The binder, an antibody Fv, covered a mostly helical surface of its target, a HicB family antitoxin from a type II toxin-antitoxin system of Mesorhizobium. This surface combined a hydrophobic patch with arginines, an acidic stretch of helix and the loop at the target's C terminus.

Target sequence: MAAERGSLICHGFRTAIDEEGMRATRYVPLINGHTGSWRVWFPDVPSFVAVGPTAADALRDAFGAVADRLDYCEAEDLPAPDPRTIDELLDDPEVKVHLSVGAKLVEM

Starting design: VH: QVQLQQSGAELVKPGASVKLSCKASGYTFRSYFMNWVRQRPEQGLEWIGWILPSLDITQYNEKFKGKATLTTDTSSSTAYMQLSRLTSEDSAVYFCARMINFSAFDYWGQGTLVTVSA VL: DIVMTQSPATLSVTPGDRVSLSCRASQSVSRRLHWYQQKSHESPRLLIKYASTLESGIPSRFSGSGSGSDFTLSINSVEPEDVGVYYCQNTYKSPDTFGAGTKLELK

Folding the sequences together gives this model.
Amino acid sequence: MAAERGSLICHGFRTAIDEEGMRATRYVPLINGHTGSWRVWFPDVPSFVAVGPTAADALRDAFGAVADRLDYCEAEDLPAPDPRTIDELLDDPEVKVHLSVGAKLVEM
Amino acid sequence: QVQLQQSGAELVKPGASVKLSCKASGYTFRSYFMNWVRQRPEQGLEWIGWILPSLDITQYNEKFKGKATLTTDTSSSTAYMQLSRLTSEDSAVYFCARMINFSAFDYWGQGTLVTVSA
Amino acid sequence: DIVMTQSPATLSVTPGDRVSLSCRASQSVSRRLHWYQQKSHESPRLLIKYASTLESGIPSRFSGSGSGSDFTLSINSVEPEDVGVYYCQNTYKSPDTFGAGTKLELK
Repeated sequence: MAAERGSLICHGFRTAIDEEGMRATRYVPLINGHTGSWRVWFPDVPSFVAVGPTAADALRDAFGAVADRLDYCEAEDLPAPDPRTIDELLDDPEVKVHLSVGAKLVEM
Repeated sequence: QVQLQQSGAELVKPGASVKLSCKASGYTFRSYFMNWVRQRPEQGLEWIGWILPSLDITQYNEKFKGKATLTTDTSSSTAYMQLSRLTSEDSAVYFCARMINFSAFDYWGQGTLVTVSA
Repeated sequence: DIVMTQSPATLSVTPGDRVSLSCRASQSVSRRLHWYQQKSHESPRLLIKYASTLESGIPSRFSGSGSGSDFTLSINSVEPEDVGVYYCQNTYKSPDTFGAGTKLELK
């Protein structure tokens, strides 16, 4: 279960590596919601969604969860998921579905 | 070169408001959280809040809600903090600082001294 | 709020000493703990991010360790230019909080 769970959340390889790139590798989140009910998740980091009463709360929790996932991958010597650029995500059919119902990619 | 250039020192009367600025250069301004930090002489560092320019989303330390208002002007790559109803307790150096993804503050402005004096 | 407690408040050292500065969080902050140095009349400078990652351009005599609620900043061999105040910072939960600082001074 742990190895299978780790495989689910740690799939992928980094596509580019440099000193700054490895430490600043970014996952682009999707955000959707309204006052009192916000959700944030990452197309490239499966198996969770952060929810909060404000967009700020949901964003902070989401990036905290990604940090935890990356710490887990490092501890288990598993590769981190490969992040995609905004342009690549805009071509993903599942992302397009979310965008069509009001979600937004966070430009970061 | 990432640079955060802050506005000059302010001397103001109690009850007044002041608007501090922090002009960013050397990076994509809208893509990074901008933080503000207060340093009073004997109190160390206090986080005020952050703003994400791309979505115009803010988060404030509850202690500063109603006191501080964070805004940005993306066209000039400038972050602003308005401090209202100033008292002598607000006399401090105020820093802006860049953050990525709720990590550390990797670049800081030089600080702006605000002195509130009757 | 997560309270960050730094000790000692002041540390007087001789160049060449190995020193350790403590930072304790009132609850787990995982690895989202960062260390800053502030010299007199300057802005804070990032030294260590994520508990143990040395920021680019920082001398290798600095190192960080810990996870959860107990963290240590170590200076392997103190140099005169290391004089200043050292702060730890939580970015795990809002509000971000800083410790009160440890002042490092030369004897």

Residues are numbered sequentially along each chain rather than by an antibody scheme, and the binder's are marked heavy or light. At the start, heavy Phe102 rested against target Leu59, Arg60 and Phe63, while CDR-H1 and CDR-H2 met the target's tail, Val106 to Met108. Light Asp96 formed a salt bridge with target Arg60, and light Arg31 paired with target Asp71 and Glu74. All structures and effects described here were predicted by computation and judged at the interface, not measured.

## Variant 1: heavy L52W

Heavy L52W sent computed binding sharply down. The leucine, in CDR-H2, had only grazed target Leu59 and Val106, and with tryptophan the complex could not be modelled reliably. A light contact need not mean spare room, and the indole may have been too large to fit beside the tail.

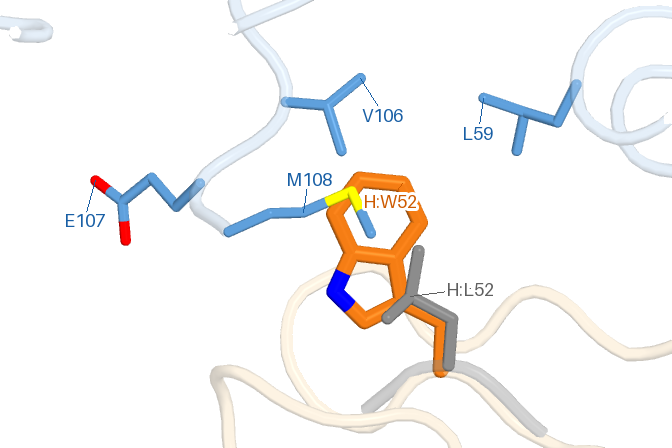
Heavy L52W laid onto the parent's pose near target Leu59, Val106 and Met108, with the old side chain gray, the new one orange and target residues blue. Only one of the repeated predictions is pictured each time, with dashes for its possible hydrogen bonds; the discussion ignores those that don't recur across predictions.

## Variant 2: heavy L52I and light T53Y

With heavy L52I and light T53Y, the Fv was predicted to bind far worse. Isoleucine moved the branch point of heavy Leu52 next to the backbone, while tyrosine added a ring at a CDR-L2 position that had made no consistent target contact. No dependable pose emerged, and either replacement could have been responsible.

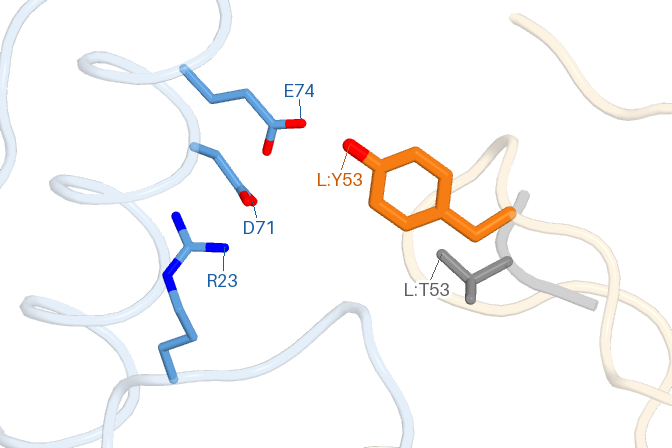
Light T53Y with target Arg23, Asp71 and Glu74.

## Variant 3: heavy F102W

Computed binding fell steeply with heavy F102W. The CDR-H3 phenylalanine had lain against target Leu59, Arg60 and Phe63, whereas the tryptophan variant had no clear placement. Both side chains are aromatic, so this patch probably selected for ring size and shape.

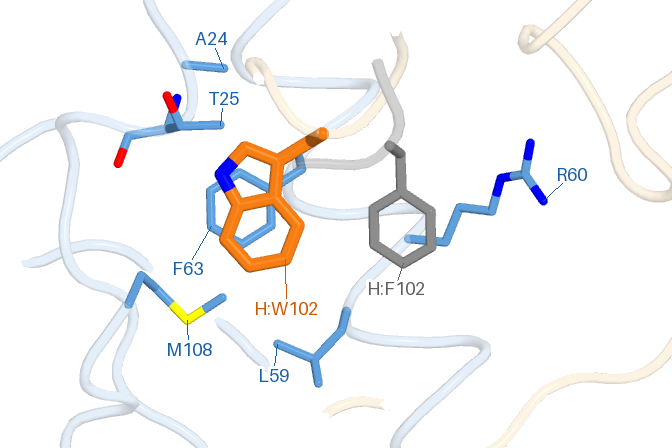
Heavy F102W among target Leu59, Arg60, Phe63 and Met108.

## Variant 4: heavy S54L and light T91H

Pairing heavy S54L with light T91H made predicted binding much worse. Heavy Ser54 had hydrogen-bonded to the backbone of target Glu107, and light Thr91, in CDR-L3, had brushed target Arg60. The new pose was uncertain, but losing the serine hydroxyl and crowding the arginine with a ring were both plausible costs.

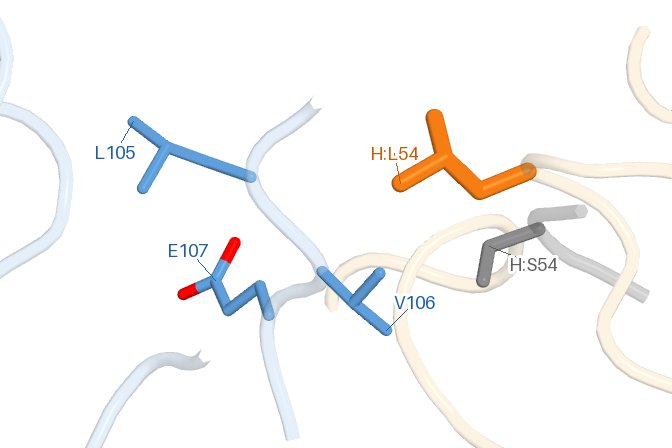
Heavy S54L beside target Leu105, Val106 and Glu107.

## Variant 5: light D96N

Light D96N alone caused a large drop in computed binding. The CDR-L3 aspartate had formed a salt bridge with target Arg60, and without it the Fv could not be placed with confidence. Asparagine keeps nearly the same shape but is neutral, which suggested that the charge itself mattered.

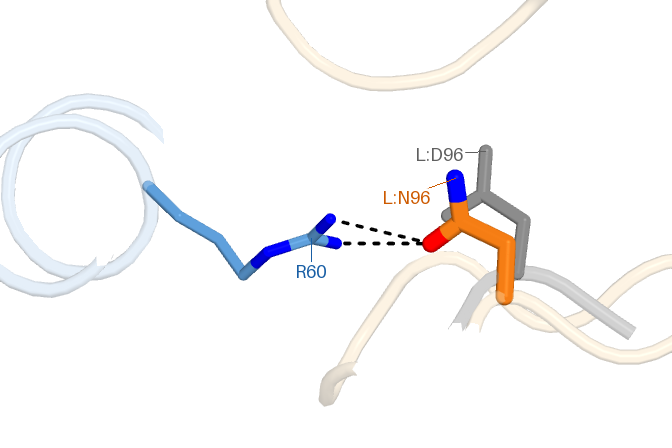
Light D96N and target Arg60.

## Variant 6: heavy N101I and light T91L

The variant carrying heavy N101I and light T91L was predicted to bind much worse. Heavy Asn101, in CDR-H3, had leaned on target Phe63, and light Thr91 had lain at the edge of target Arg60. Both replacements exchanged a polar group for hydrocarbon, but no trustworthy structure showed which was poorly tolerated.

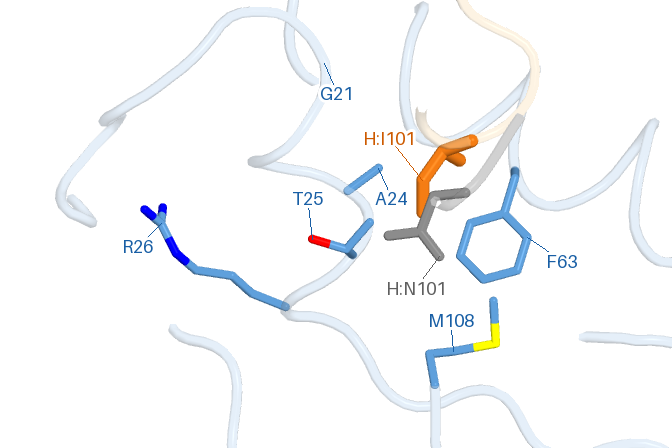
Heavy N101I near target Arg26, Phe63 and Met108.

## Variant 7: heavy F33M

Heavy F33M raised computed binding. Like the phenylalanine before it, this CDR-H1 methionine packed against target Met108. Around it, heavy Leu52 gained contact with the same residue, and heavy Ser31 left target Met108 to touch and hydrogen-bond with target Glu107. Light Ser94 lost its packing against target Arg60.

A flexible side chain in place of a rigid ring may have let the tail settle more closely among the heavy loops. This variant became the parent sequence.

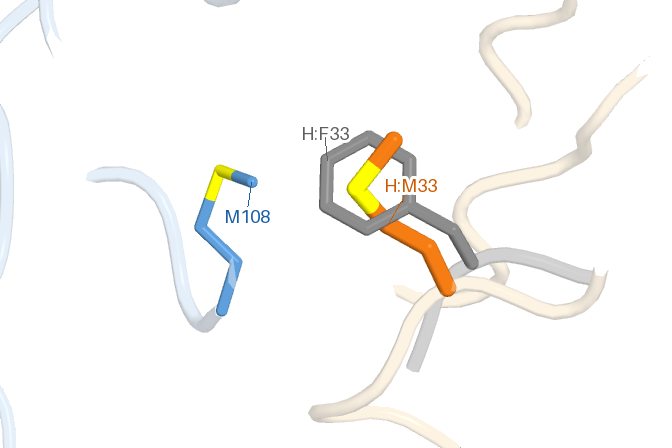
Heavy F33M beside target Met108.

## Variant 8: heavy S31W and light S94D

Adding heavy S31W and light S94D lowered computed binding greatly. Heavy Ser31 had hydrogen-bonded to target Glu107 and, through its own backbone, to target Arg26, so tryptophan may have disrupted a close polar fit. Light Ser94 had skimmed target Arg60, where an aspartate might seem complementary, but the pose was too uncertain to show any pairing.

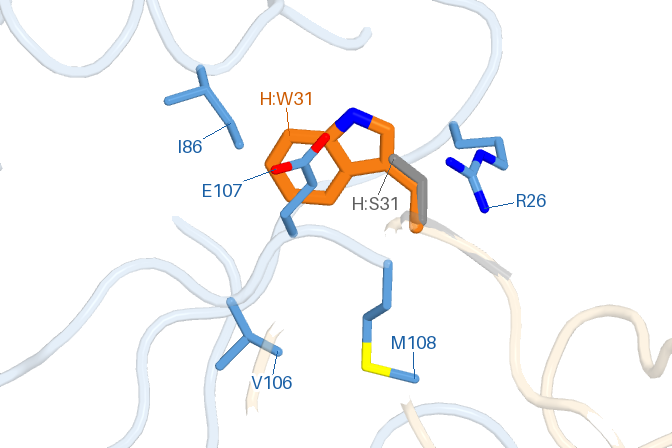
Heavy S31W laid onto the parent's pose, with target Arg26, Glu107 and Met108.

## Variant 9: heavy I57T and heavy F102I

Heavy I57T together with heavy F102I left the Fv predicted to bind far worse. Heavy Ile57, in CDR-H2, had only slight contact with target Ala55, Ala56 and Leu59, whereas heavy Phe102 had nestled among target Leu59, Arg60, Phe63 and Met108. No reliable complex resulted. Loss of the flat ring seemed the likelier cause, although it was not tested separately.

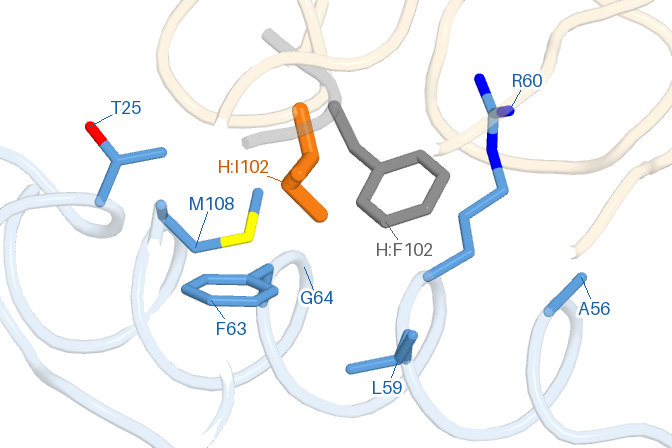
Heavy F102I among target Leu59, Arg60, Phe63 and Met108.

## Variant 10: heavy L52Y and heavy T58V

Computed binding went far down with heavy L52Y and heavy T58V. The tyrosine kept the leucine's contact with target Met108, reached target Val106 and hydrogen-bonded to the backbone of target Glu107. Meanwhile, heavy Ser54 lost its own bond to that backbone, and heavy Val58 lacked the threonine's faint contact with target Ala56.

The ring may have made its contacts at the expense of the loop's fit, though the valine could also have contributed.

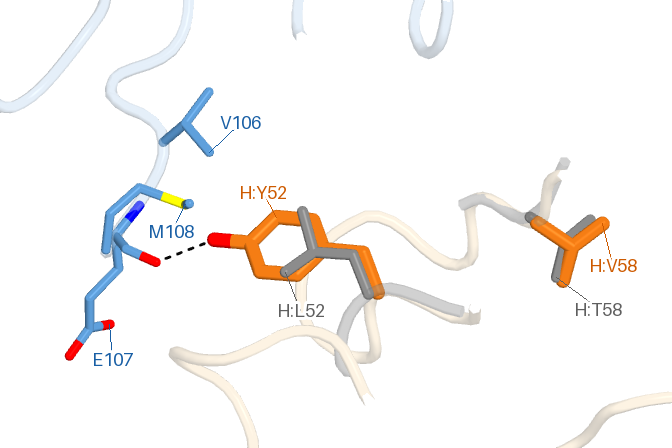
Heavy L52Y and heavy T58V with target Val106, Glu107 and Met108.

## Variant 11: heavy N101D and light R32E

The acidic replacements heavy N101D and light R32E sharply reduced predicted binding. Heavy Asn101 had packed against target Phe63, and light Arg32, in CDR-L1, against target Gly64. With no credible pose to inspect, the possible explanations included burying a charge beside the aromatic ring and repelling the target's acidic stretch.

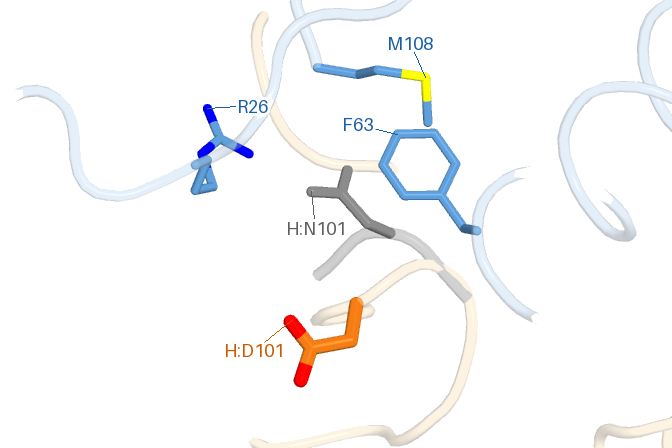
Heavy N101D laid onto the parent's pose near target Arg26, Phe63 and Met108.

## Variant 12: heavy T28R and light R32K

With heavy T28R and light R32K, the Fv was predicted to bind better. Heavy Thr28, in CDR-H1, had scarcely reached target Glu107, but the longer arginine lay against it and formed a salt bridge. Light Lys32 only brushed target Gly64, Ala67 and Asp68, loosening the earlier contact with the glycine. Elsewhere, heavy Tyr32 gained a hydrogen bond to target Arg26, and heavy Ile57 settled against target Ala56.

The salt bridge was a plausible explanation, though neither replacement was isolated. Both entered the parent sequence.

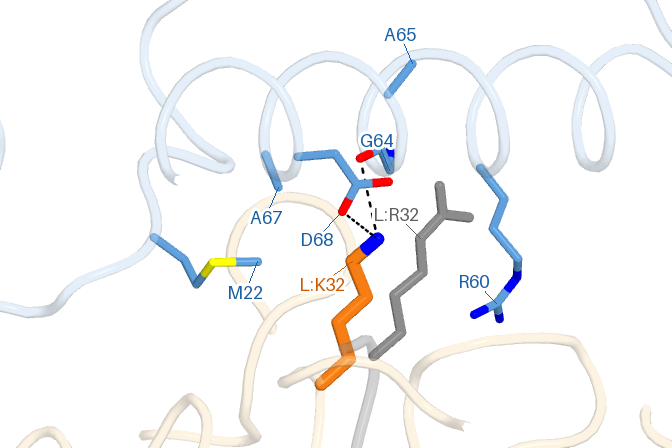
Light R32K near target Gly64, Ala67 and Asp68.

## Variant 13: heavy I57G and light K49D

A steep fall in computed binding followed heavy I57G and light K49D. Glycine removed a side chain that had covered target Ala55 and Ala56, and may also have loosened CDR-H2. Light Lys49 was a framework residue without persistent target contact, so any effect of reversing its charge was probably indirect. The variant's position on the target remained unresolved.

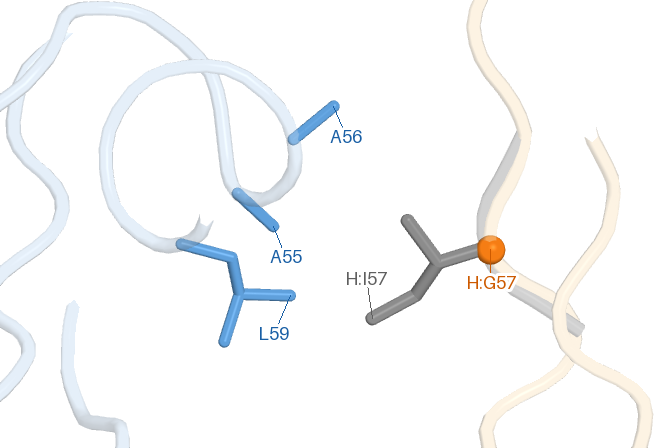
Heavy I57G laid onto the parent's pose beside target Ala55, Ala56 and Leu59.

## Variant 14: heavy R30K and light K32R

Heavy R30K and the reversion light K32R left computed binding about the same. Heavy Arg30, in CDR-H1, had formed a salt bridge with target Glu107, which the lysine merely grazed. Light Arg32 stayed in loose contact around target Gly64 and Ala67, and heavy Tyr32 lost its hydrogen bond to target Arg26.

The contacts did not explain why these losses cost so little, although heavy Arg28 may have been partner enough for the glutamate. The parent sequence was retained.

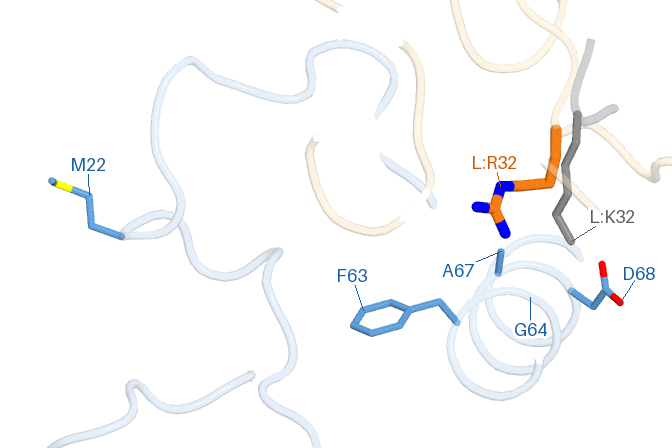
Light K32R near target Phe63, Gly64, Ala67 and Asp68.

## Variant 15: light T53K and light Y92K

Computed binding went up with light T53K and light Y92K. Where the threonine had made no lasting contact, light Lys53 formed salt bridges with target Asp71 and Glu74. Light Lys92, in CDR-L3, only skimmed target Arg60, as the tyrosine had. Light Lys32 and light Tyr50 gained packing against target Gly64 and Ala67, respectively, while heavy Tyr32 lost its bond to target Arg26 and heavy Ile57 its packing against target Ala56.

A long, positive side chain probably suited the acidic helix, but the gain belonged to the pair. Both replacements were carried forward.

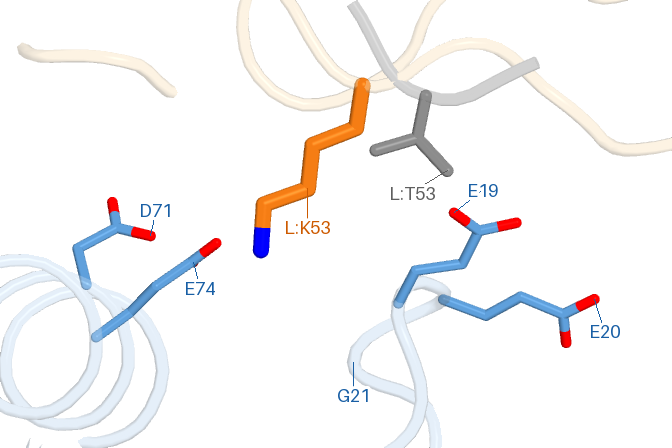
Light T53K with target Glu19, Glu20, Asp71 and Glu74.

## Variant 16: light S30R

The light S30R variant was predicted to bind about as well as the parent sequence. The CDR-L1 serine had hardly touched target Asp68, whereas arginine formed a salt bridge with it, and heavy Tyr32 regained its hydrogen bond to target Arg26. The cost of ordering and desolvating the arginine may have offset the attraction. The replacement was not kept.

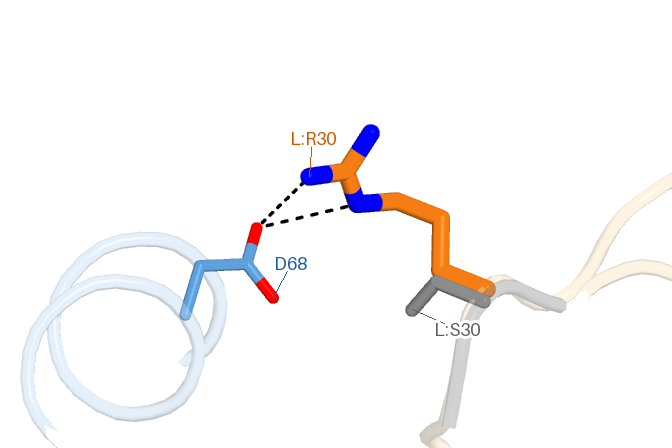
Light S30R beside target Asp68.

## The final design and what the target favored

The best design was variant 15, which carried heavy T28R and F33M with light R32K, T53K and Y92K. It was predicted to bind far better than the starting design, and its interface was modelled with confidence.

Final design: VH: QVQLQQSGAELVKPGASVKLSCKASGYRFRSYMMNWVRQRPEQGLEWIGWILPSLDITQYNEKFKGKATLTTDTSSSTAYMQLSRLTSEDSAVYFCARMINFSAFDYWGQGTLVTVSA VL: DIVMTQSPATLSVTPGDRVSLSCRASQSVSRKLHWYQQKSHESPRLLIKYASKLESGIPSRFSGSGSGSDFTLSINSVEPEDVGVYYCQNTKKSPDTFGAGTKLELK

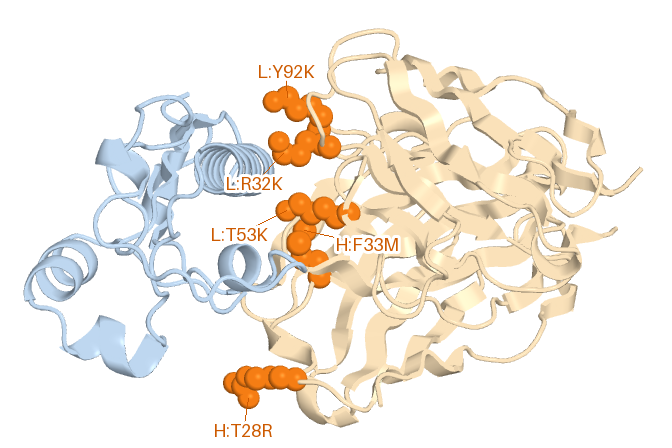
The whole final complex, with the target pale blue, the binder pale orange and side chains that differ from the start as orange spheres.

At the hydrophobic patch, the predictions favored heavy Phe102 against target Leu59, Arg60 and Phe63, with neutral heavy Asn101 alongside. Target Arg60 appeared to need the negative charge of light Asp96, and it also made hydrogen bonds with heavy Gln59 and the backbone of light Thr91.

Along the tail, they favored medium-sized hydrophobic side chains, with heavy Met33 and Leu52 against target Met108 and heavy Leu55 against target Val106. Target Glu107 was met by basic heavy Arg28 and Arg30 and by small, polar heavy Ser31 and Ser54. Opposite target Asp68, Asp71 and Glu74, the favored design presented positive charge through light Arg31, Lys32 and Lys53, although a further arginine brought no clear benefit.

The clearest things to avoid were enlarging heavy Phe102 or Leu52 to tryptophan and neutralizing light Asp96. Paired replacements argued more tentatively against bulk at heavy Ser31 and Ser54, shortening heavy Ile57, and acids at heavy position 101 or light position 32. Overall, the predictions favored an unchanged CDR-H3, flexible hydrophobic packing at the tail, and long basic side chains within reach of the target's acidic residues.